Designing a nanobody against a PqqD family protein

The binder covers a surface where strands meet helices on the target, a PqqD family protein, or possibly one domain of it, from an unclassified Bacteroidota bacterium. Acidic side chains lie on both flanks of this surface, with hydrophobic residues and exposed backbone between them. All structures and outcomes here are model predictions, and experiments could show something different.

The target sequence is: MIDSNLILHKNPYIVSKVIDNDYLLIPIVEETMDMNNIFGISDVGAFIWDNIDGNTSINEIINKVISEYEIDEDIASLDVNEFIKDCFSQNLLNEVSVE

The starting nanobody, 126 residues long, is: EVQLLESGGGLVQAGDSLRLSCAASGRTFGINAMGWFRQAPGKEREFVAAISRSGGRTYYADSVKGRFTISRDNAKNTVYLQMNSLKPEDTAIYYCAAQRLMGSLGADEEEDYDYWGQGTQVTVSS

A model of the two together, with the target as the first chain:
């Protein structure tokens, strides 16, 4: 489990765009979009991504997901942690705070 | 967990059409892309088609392009594969696959998918 008190920020070399109703994360390599490594994310994933702003803890994001989607805390926590773990494995996020 | 259940397989003649369905159930919240793979006897499982979360982006293996159409109905958590102009070479077990939350766009490898169905047999006689 990732520490829910962590605050995260996006990798500044990742551009997010909505194209034809799909929410896409696009890496920038040497000042150009890397069209060979585009990620698609779900509606829930997009909501989580949009709330990662360098000022919002993982716990606060979980609470926002509960409120937005009216789902159980266990489900929201699992999905938020899973999404963040996937983002770390793909180098899409960085930690801001150590506590 | 997510369970995927394929249906619509069967025995048909070359030139016929067949429509496969795959219904997702269980923890379907946040399902992202979905796709179809197939495995012929004695061969490795191969990519057939994929569709983005919105349904607006579709991807096909060259061997089926122009003959097969993938679509989805998100209200039913169901993906479809319309297979036209079937050939004996299309004989295989067809597997439904799904990503949750995030994945590579146009994902055409088994490793890109988190959940798999048990498969449905399609047999095309000449």
């Amino acid at each position: 489990m990732i520490d829910s008190n962590l605050i995260l920020h996006k990798n500044p070399y990742i551009v997010s765009k909505v194209i034809d109703n799909d929410y896409l994360l696009i890496p920038i390599v040497e000042e150009t979009m890397d069209m060979n490594n585009i990620f698609g994310i779900s509606d829930v994933g997009a909501f989580i991504w949009d709330n990662i702003d360098g000022n919002t803890s993982i716990n606060e994001i979980i609470n926002k997901v509960i409120s937005e989607y009216e789902i159980d805390e266990d489900i929201a926590s699992l999905d938020v942690n899973e999404f963040i773990k996937d983002c770390f494995s793909q180098n899409l996020l960085n930690e801001v705070s150590v506590e | 967990e997510v369970q995927l259940l394929e249906s619509g397989g069967g025995l048909v003649q070359a030139g016929d059409s067949l429509r496969l369905s795959c219904a997702a159930s269980g923890r379907t919240f946040g399902i992202n892309a979905m796709g179809w793979f197939r495995q012929a006897p004695g061969k490795e499982r191969e990519f057939v088609a994929a569709i983005s979360r919105s349904g607006g982006r579709t991807y096909y293996a060259d061997s089926v392009k122009g003959r097969f159409t993938i679509s989805r109905d998100n209200a039913k958590n169901t993906v479809y594969l319309q297979m036209n102009s079937l050939k004996p070479e299309d004989t295989a077990i067809y597997y439904c696959a799904a990503q949750r939350l995030m994945g590579s766009l146009g994902a055409d490898e088994e490793e890109d998918y988190d959940y798999w169905g048990q498969g449905t047999q399609v047999t095309v006689s000449s």

Numbering runs sequentially along each chain and follows no antibody scheme. Each candidate is made from, and compared with, the best design so far, called the parent sequence. Substitutions are always in the binder, and the residues they contact are the target's.

The first candidate substitutes S to Y at position 54 and R to N at position 100. In CDR2, S54 touches target N21 and hydrogen-bonds to D22, while in CDR3, R100 forms salt bridges with target D79 and E82. Predicted binding deteriorates sharply. No reliable pose emerges, so the cause is uncertain, though asparagine cannot replace arginine's charge.

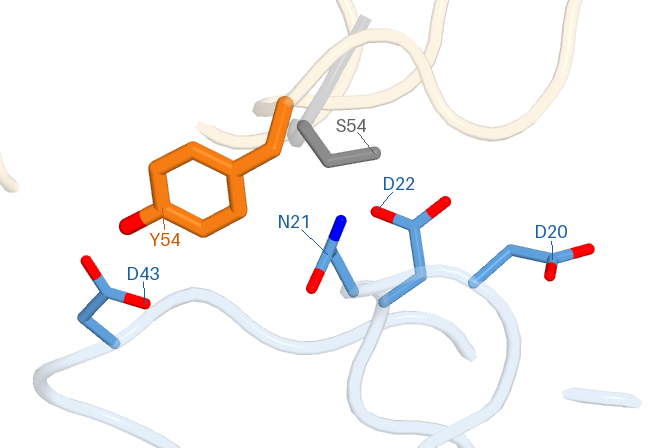
S to Y at position 54, overlaid on the parent pose near target N21 and D22, with the old side chain gray, the new one orange and target residues blue. In every panel, a dashed line is a polar contact in that particular model; the text counts only contacts that most of the models share.

The next candidate substitutes R to K at position 53, S to R at position 54 and R to P at position 57. Binder R53 pairs with target D43, S54 bonds to D22, and R57 pairs with D20 and D22. Together, the substitutions greatly impair modelled binding. R54 reaches D43, but K53 and P57 only graze the target, so one new salt bridge probably cannot repay those lost.

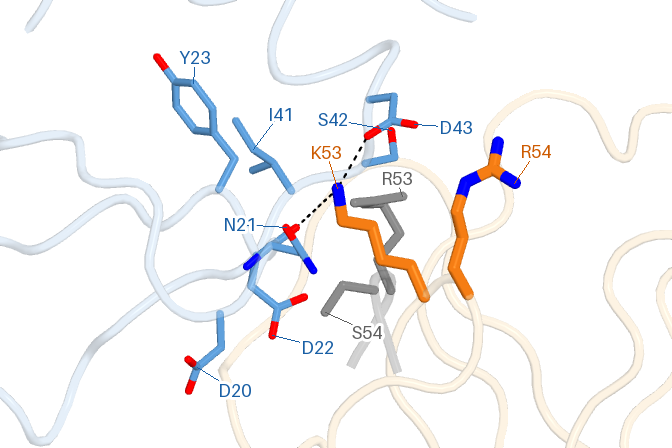
R to K at position 53 and S to R at position 54, near target D22, S42 and D43.

Another candidate substitutes N to Y at position 32 and S to L at position 104. In CDR1, N32 bonds to the backbone of target G40 and rests on I41, while S104 skims I38 and F39. Following these substitutions, the binder is predicted to bind more strongly. L104 packs against target N37 and F39, whereas Y32 has no stable contact. The added packing may help, although neither change is tested alone. Both enter the parent sequence.

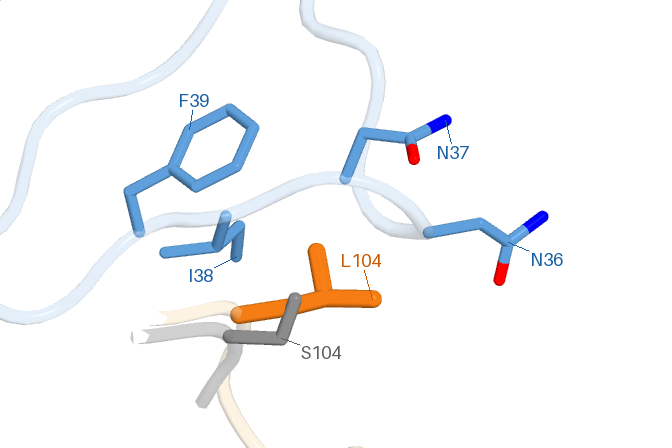
S to L at position 104, near target N37, I38 and F39.

Next come G to M at position 30 and S to R at position 54. Binder G30 hardly meets target D43, while S54 hydrogen-bonds to D20 and D22. The pair is expected to leave the binder holding the target far less tightly. The model cannot place the binder with confidence, leaving no contacts to explain why.

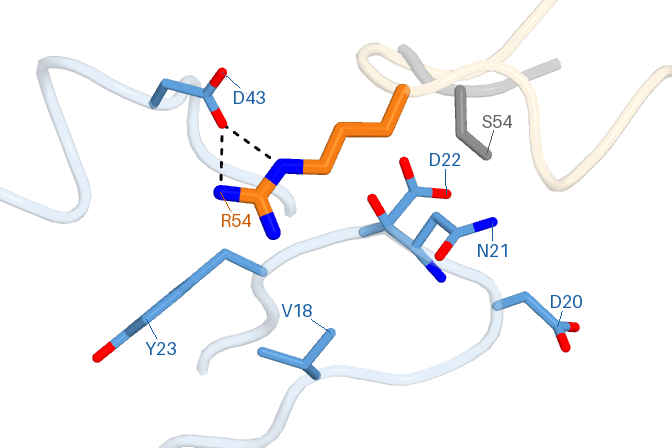
S to R at position 54, near target N21, D22 and D43.

The following candidate substitutes S to G at position 52 and L to M at position 104. Binder S52 hydrogen-bonds to target D22, and L104 lies against N37 and F39. Computed binding is far down against the parent sequence. The pose is again uncertain, and the effect of losing the serine hydroxyl cannot be separated from that of the more flexible methionine.

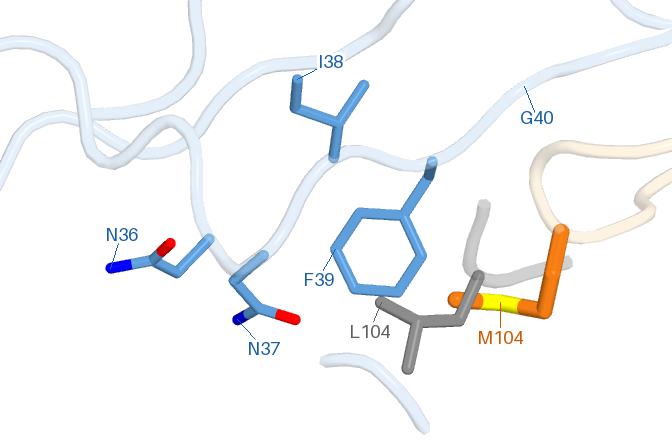
L to M at position 104, near target N37 and F39.

Now consider I to H at position 31 and S to N at position 54. Binder I31 brushes target S42, and S54 bonds to D20 and D22. The predicted result is a large loss in affinity. H31 stays peripheral, while N54 bonds to the N21 backbone and keeps only its own backbone bond to D22. Losing the serine hydroxyl beside that carboxylate may contribute.

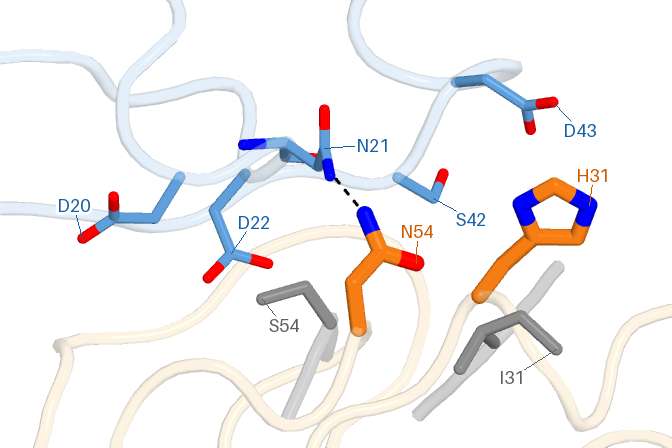
I to H at position 31 and S to N at position 54, near target N21, D22 and S42.

A further candidate substitutes R to S at position 53, M to F at position 102 and L to V at position 105. Binder R53 contacts target G40, I41 and S42. M102 sits among I41, F83, D86, C87 and L92, and L105 lies on L24 and I38. Modelled binding deteriorates greatly. No dependable pose results, but a rigid ring may fit poorly where methionine can bend, and valine has less reach than leucine.

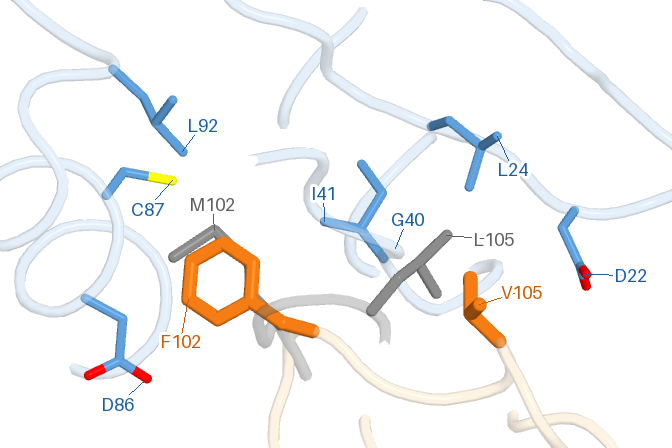
M to F at position 102 and L to V at position 105, near target L24, I41, C87 and L92.

The next pair is R to V at position 53 and G to N at position 56. Binder R53 bonds to the backbone of target G40, and G56 only skirts D22. Introduced together, they severely impair predicted binding. Without a credible pose the reason stays open, though valine has no side-chain hydrogen bond to offer.

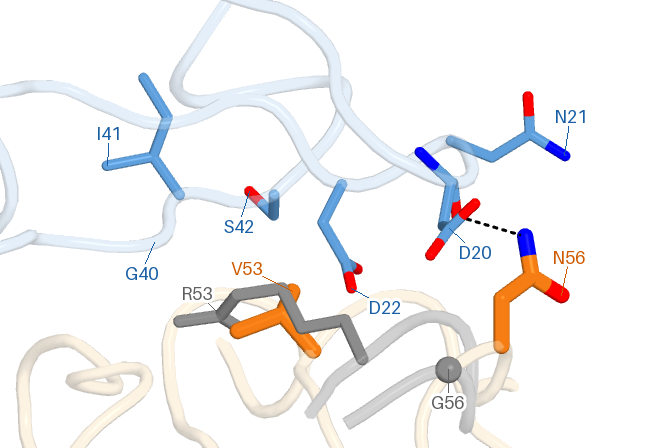
R to V at position 53 and G to N at position 56, near target D22, G40 and S42.

Another candidate substitutes F to N at position 29 and S to R at position 54. Binder F29 packs against target V44, Y69 and I71, and S54 bonds to D20 and D22. After these changes, the binder binds more strongly in the model. N29 makes a backbone hydrogen bond with target V44, R54 pairs with D43 and bonds to the N21 backbone, and binder Y32 now rests on G40, I41 and S42. The same arginine fared badly in two earlier combinations, so its value appears to depend on the accompanying changes. Both substitutions join the parent sequence.

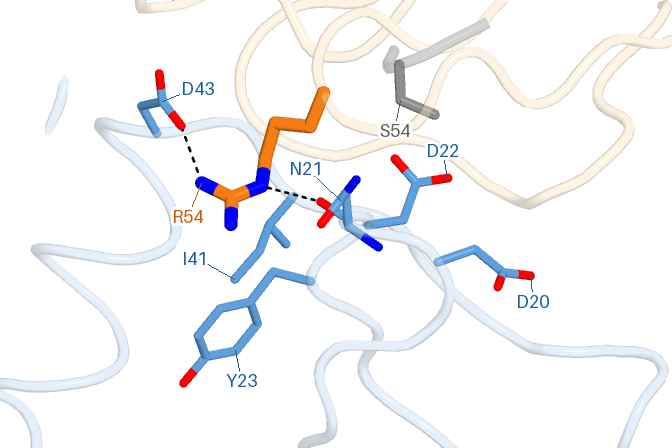
S to R at position 54, near target N21, Y23 and D43.

The following candidate substitutes R to L at position 27, R to K at position 54 and R to K at position 100. Binder R27 and R100 both pair with target D79, and R54 pairs with D43. These changes are predicted to leave binding much less tight. Both lysines keep salt bridges, but L27 only packs on target I71 and I75, and K54 lacks the bond to the N21 backbone. The lost charge at position 27 is one plausible cause.

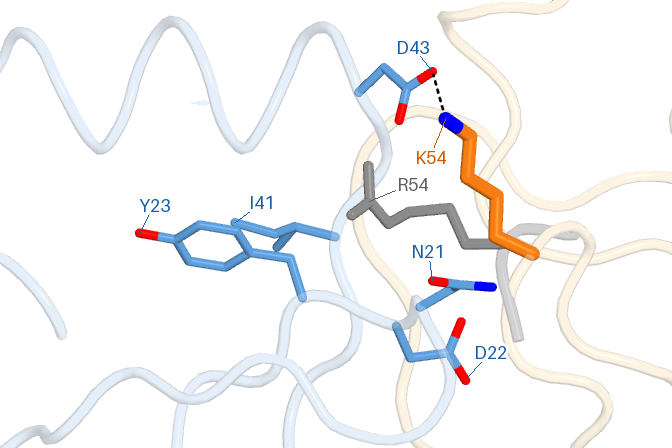
R to K at position 54, near target N21 and D43.

Next are R to W at position 57 and M to V at position 102. Binder R57 pairs with target D20 and D22, and M102 nestles among F39, I41, D86, C87 and L92. Modelled binding falls far below that of the parent sequence. The pose shifts, W57 merely grazes D22, and V102 makes just a backbone bond with G40. The binder seems to lose an electrostatic anchor and a hydrophobic one at once.

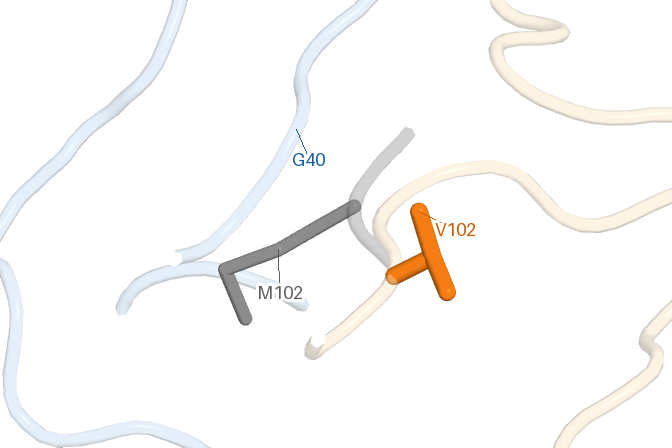
M to V at position 102, near target G40, with the old binder overlaid on the new pose.

A further candidate substitutes R to S at position 54, R to N at position 100 and L to P at position 101. The two arginines pair with target D43 and D79, while L101 bonds through its backbone to S42 and packs on V44, D79, E82 and F83. The prediction is a steep loss in affinity. No trustworthy pose is found, but two positive charges are gone, and proline has no backbone NH to donate.

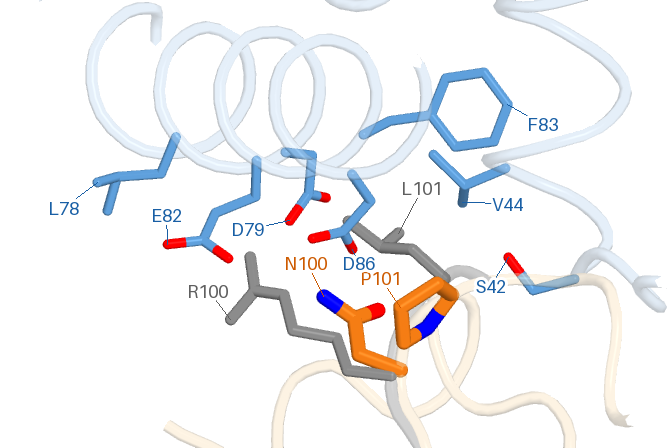
R to N at position 100 and L to P at position 101, overlaid on the parent pose near target S42, D79 and F83.

Now take G to L at position 30, L to D at position 101 and L to K at position 104. Binder G30 lightly touches target S42 and V44, L101 contacts S42, V44, D79, E82 and F83, and L104 lies on N37 and F39. Predicted binding improves. L30 covers target V44, D79 and F83, while D101 hydrogen-bonds to both the backbone and side chain of S42. K104 makes little contact. CDR1 appears to take over the hydrophobic role of L101, freeing that position for polar bonds, though no single change can be credited. All three pass into the parent sequence.

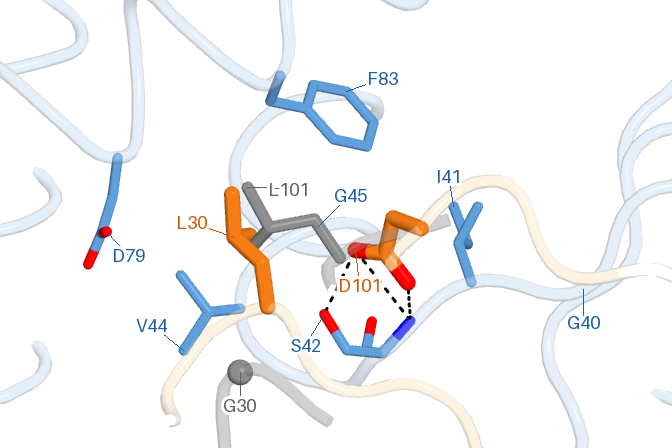
G to L at position 30 and L to D at position 101, near target S42, V44, D79 and F83.

The next candidate substitutes D to E at position 101 and M to N at position 102. Binder D101 bonds to target S42, and M102 fills the patch around I41, F83, C87 and L92. In the model, the pair greatly impairs binding. E101 keeps the S42 bonds, but N102 touches only G40 and D86. A short polar amide probably leaves the hydrophobic patch uncovered.

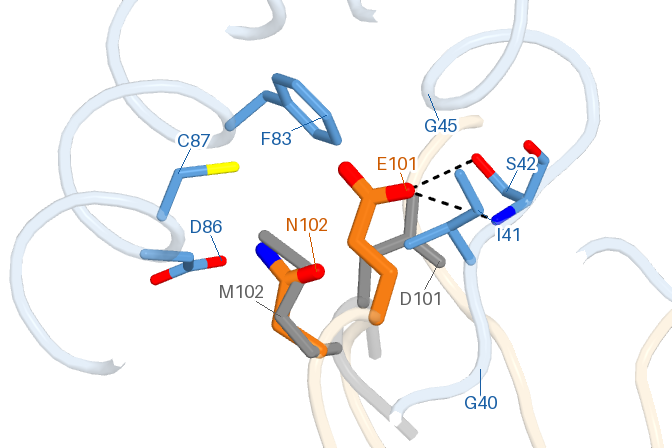
D to E at position 101 and M to N at position 102, near target G40, S42, F83 and D86.

Another candidate substitutes S to G at position 52 and G to N at position 55. Both original residues hydrogen-bond to target D22, the glycine through its backbone. Following these substitutions, the binder is expected to bind about as strongly as before. G52 loses contact, but binder N55 and Y32 now bond to D22, which may compensate. The parent sequence is retained.

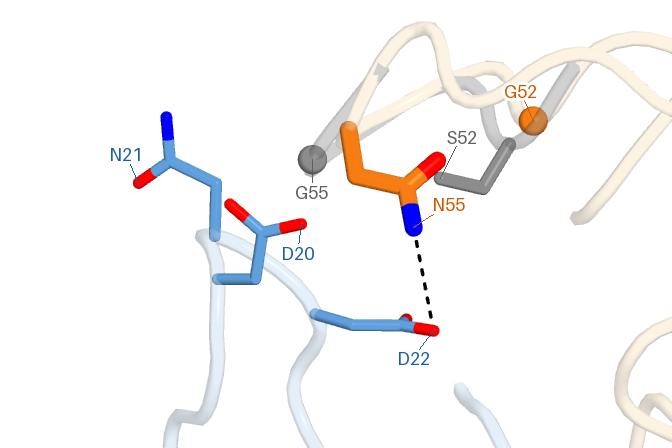
S to G at position 52 and G to N at position 55, near target N21 and D22.

Then come R to H at position 27 and R to F at position 54. Binder R27 pairs with target D79 and E82, and R54 with D43. These changes likely leave the binder binding much less tightly, according to the model. H27 has no lasting contact, and F54 just brushes N21 and D43. Removing salt bridges on both acidic flanks is the probable reason.

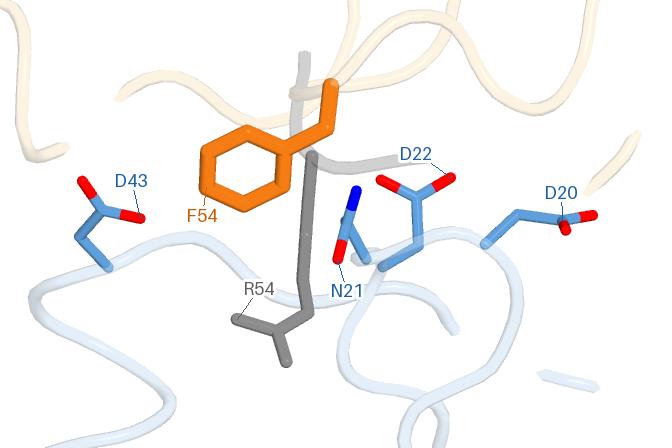
R to F at position 54, near target N21 and D43, with the old binder overlaid on the new pose.

The following candidate substitutes R to L at position 27 and D to E at position 101. Binder R27 contacts target L78, D79 and E82, and D101 bonds to S42. Computed binding is well below that of the parent sequence. L27 keeps only the packing on L78. E101 still bonds to S42, but its longer side chain brings negative charge near target D86, so repulsion may add to the cost of the missing salt bridges.

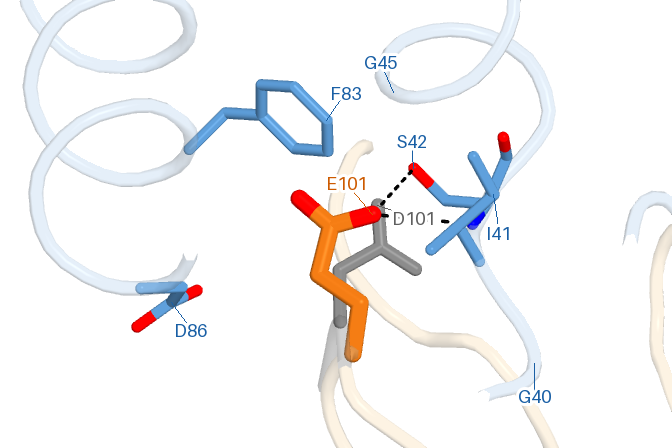
D to E at position 101, near target S42, F83 and D86.

A further candidate substitutes S to G at position 52, G to L at position 55 and D to N at position 101. Binder S52 and G55 bond to target D22, and D101 to S42. The model points to a large loss in affinity. G52 makes no stable contact, and L55 lies against D20 and D22 without the hydrogen bond that asparagine offered there. N101 bonds to target D86 but holds S42 only through the backbone. Weaker bonding at both D22 and S42 may be responsible.

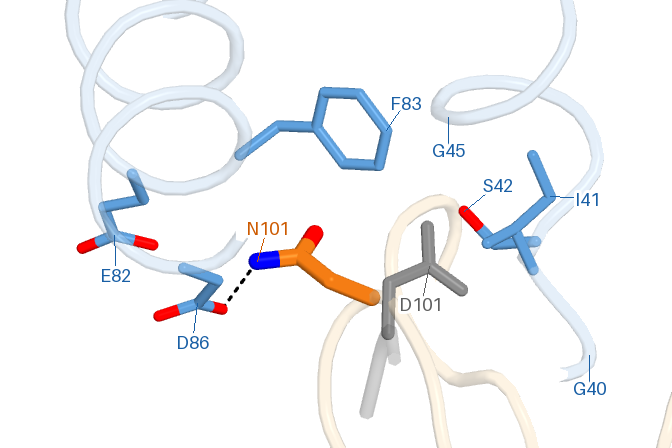
D to N at position 101, near target S42, F83 and D86.

Next, a candidate substitutes R to N at position 100 and M to N at position 102. Binder R100 now pairs with target E82 and D86, and M102 occupies the hydrophobic patch. Predicted binding deteriorates greatly. N100 makes only a hydrogen bond to E82, and N102 touches just G40 and L92. These neutral amides apparently replace neither the charge nor the nonpolar bulk.

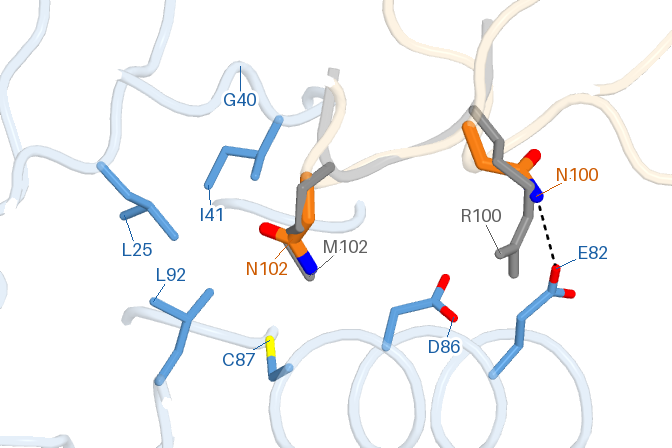
R to N at position 100 and M to N at position 102, near target G40, E82, D86 and L92.

The best design is therefore the parent sequence carrying N29, L30, Y32, R54, D101 and K104. It is predicted to bind far better than the starting nanobody, with a confidently modelled interface.

Its sequence is: EVQLLESGGGLVQAGDSLRLSCAASGRTNLIYAMGWFRQAPGKEREFVAAISRRGGRTYYADSVKGRFTISRDNAKNTVYLQMNSLKPEDTAIYYCAAQRDMGKLGADEEEDYDYWGQGTQVTVSS

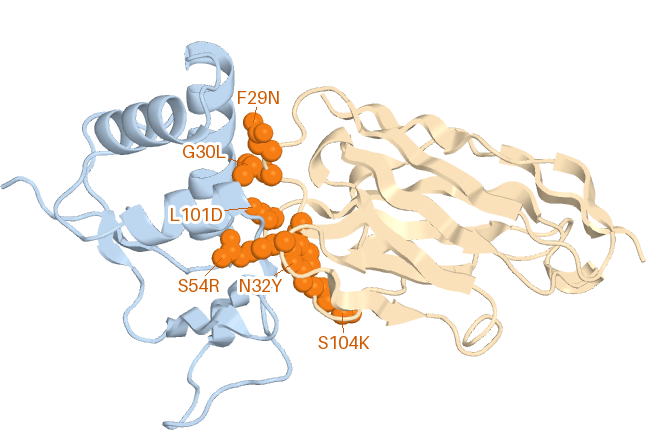
The final complex, with the target pale blue, the binder pale orange and the side chains that differ from the start shown as orange spheres.

On this target, the predictions favor positive charge on both flanks and hydrophobic packing between them. Arginines at binder positions 27 and 100 meet target D79, E82 and D86, while those at 54 and 57 meet D20, D22 and D43. Target D22 also wants hydrogen-bond donors, supplied by binder S52 and the backbone of G55.

In the middle, the predictions favor a long, flexible, nonpolar side chain at position 102, where methionine covers target F39, I41, F83, C87 and L92. Binder L30 covers V44 and F83, Y32 rests on G40 and I41, and L105 covers L24 and I38. Short polar side chains suit positions 29 and 101, with N29 bonding to target D79 and D101 to S42, while binder G103 pairs its backbone with that of G40.

Because every candidate combines substitutions, the lesson for each position is an inference. With that caution, the predictions argue against neutralizing the four arginines, putting a short or rigid side chain at position 102, extending the acid at position 101 toward target D86, or removing hydrogen bonds to D22 without replacing them.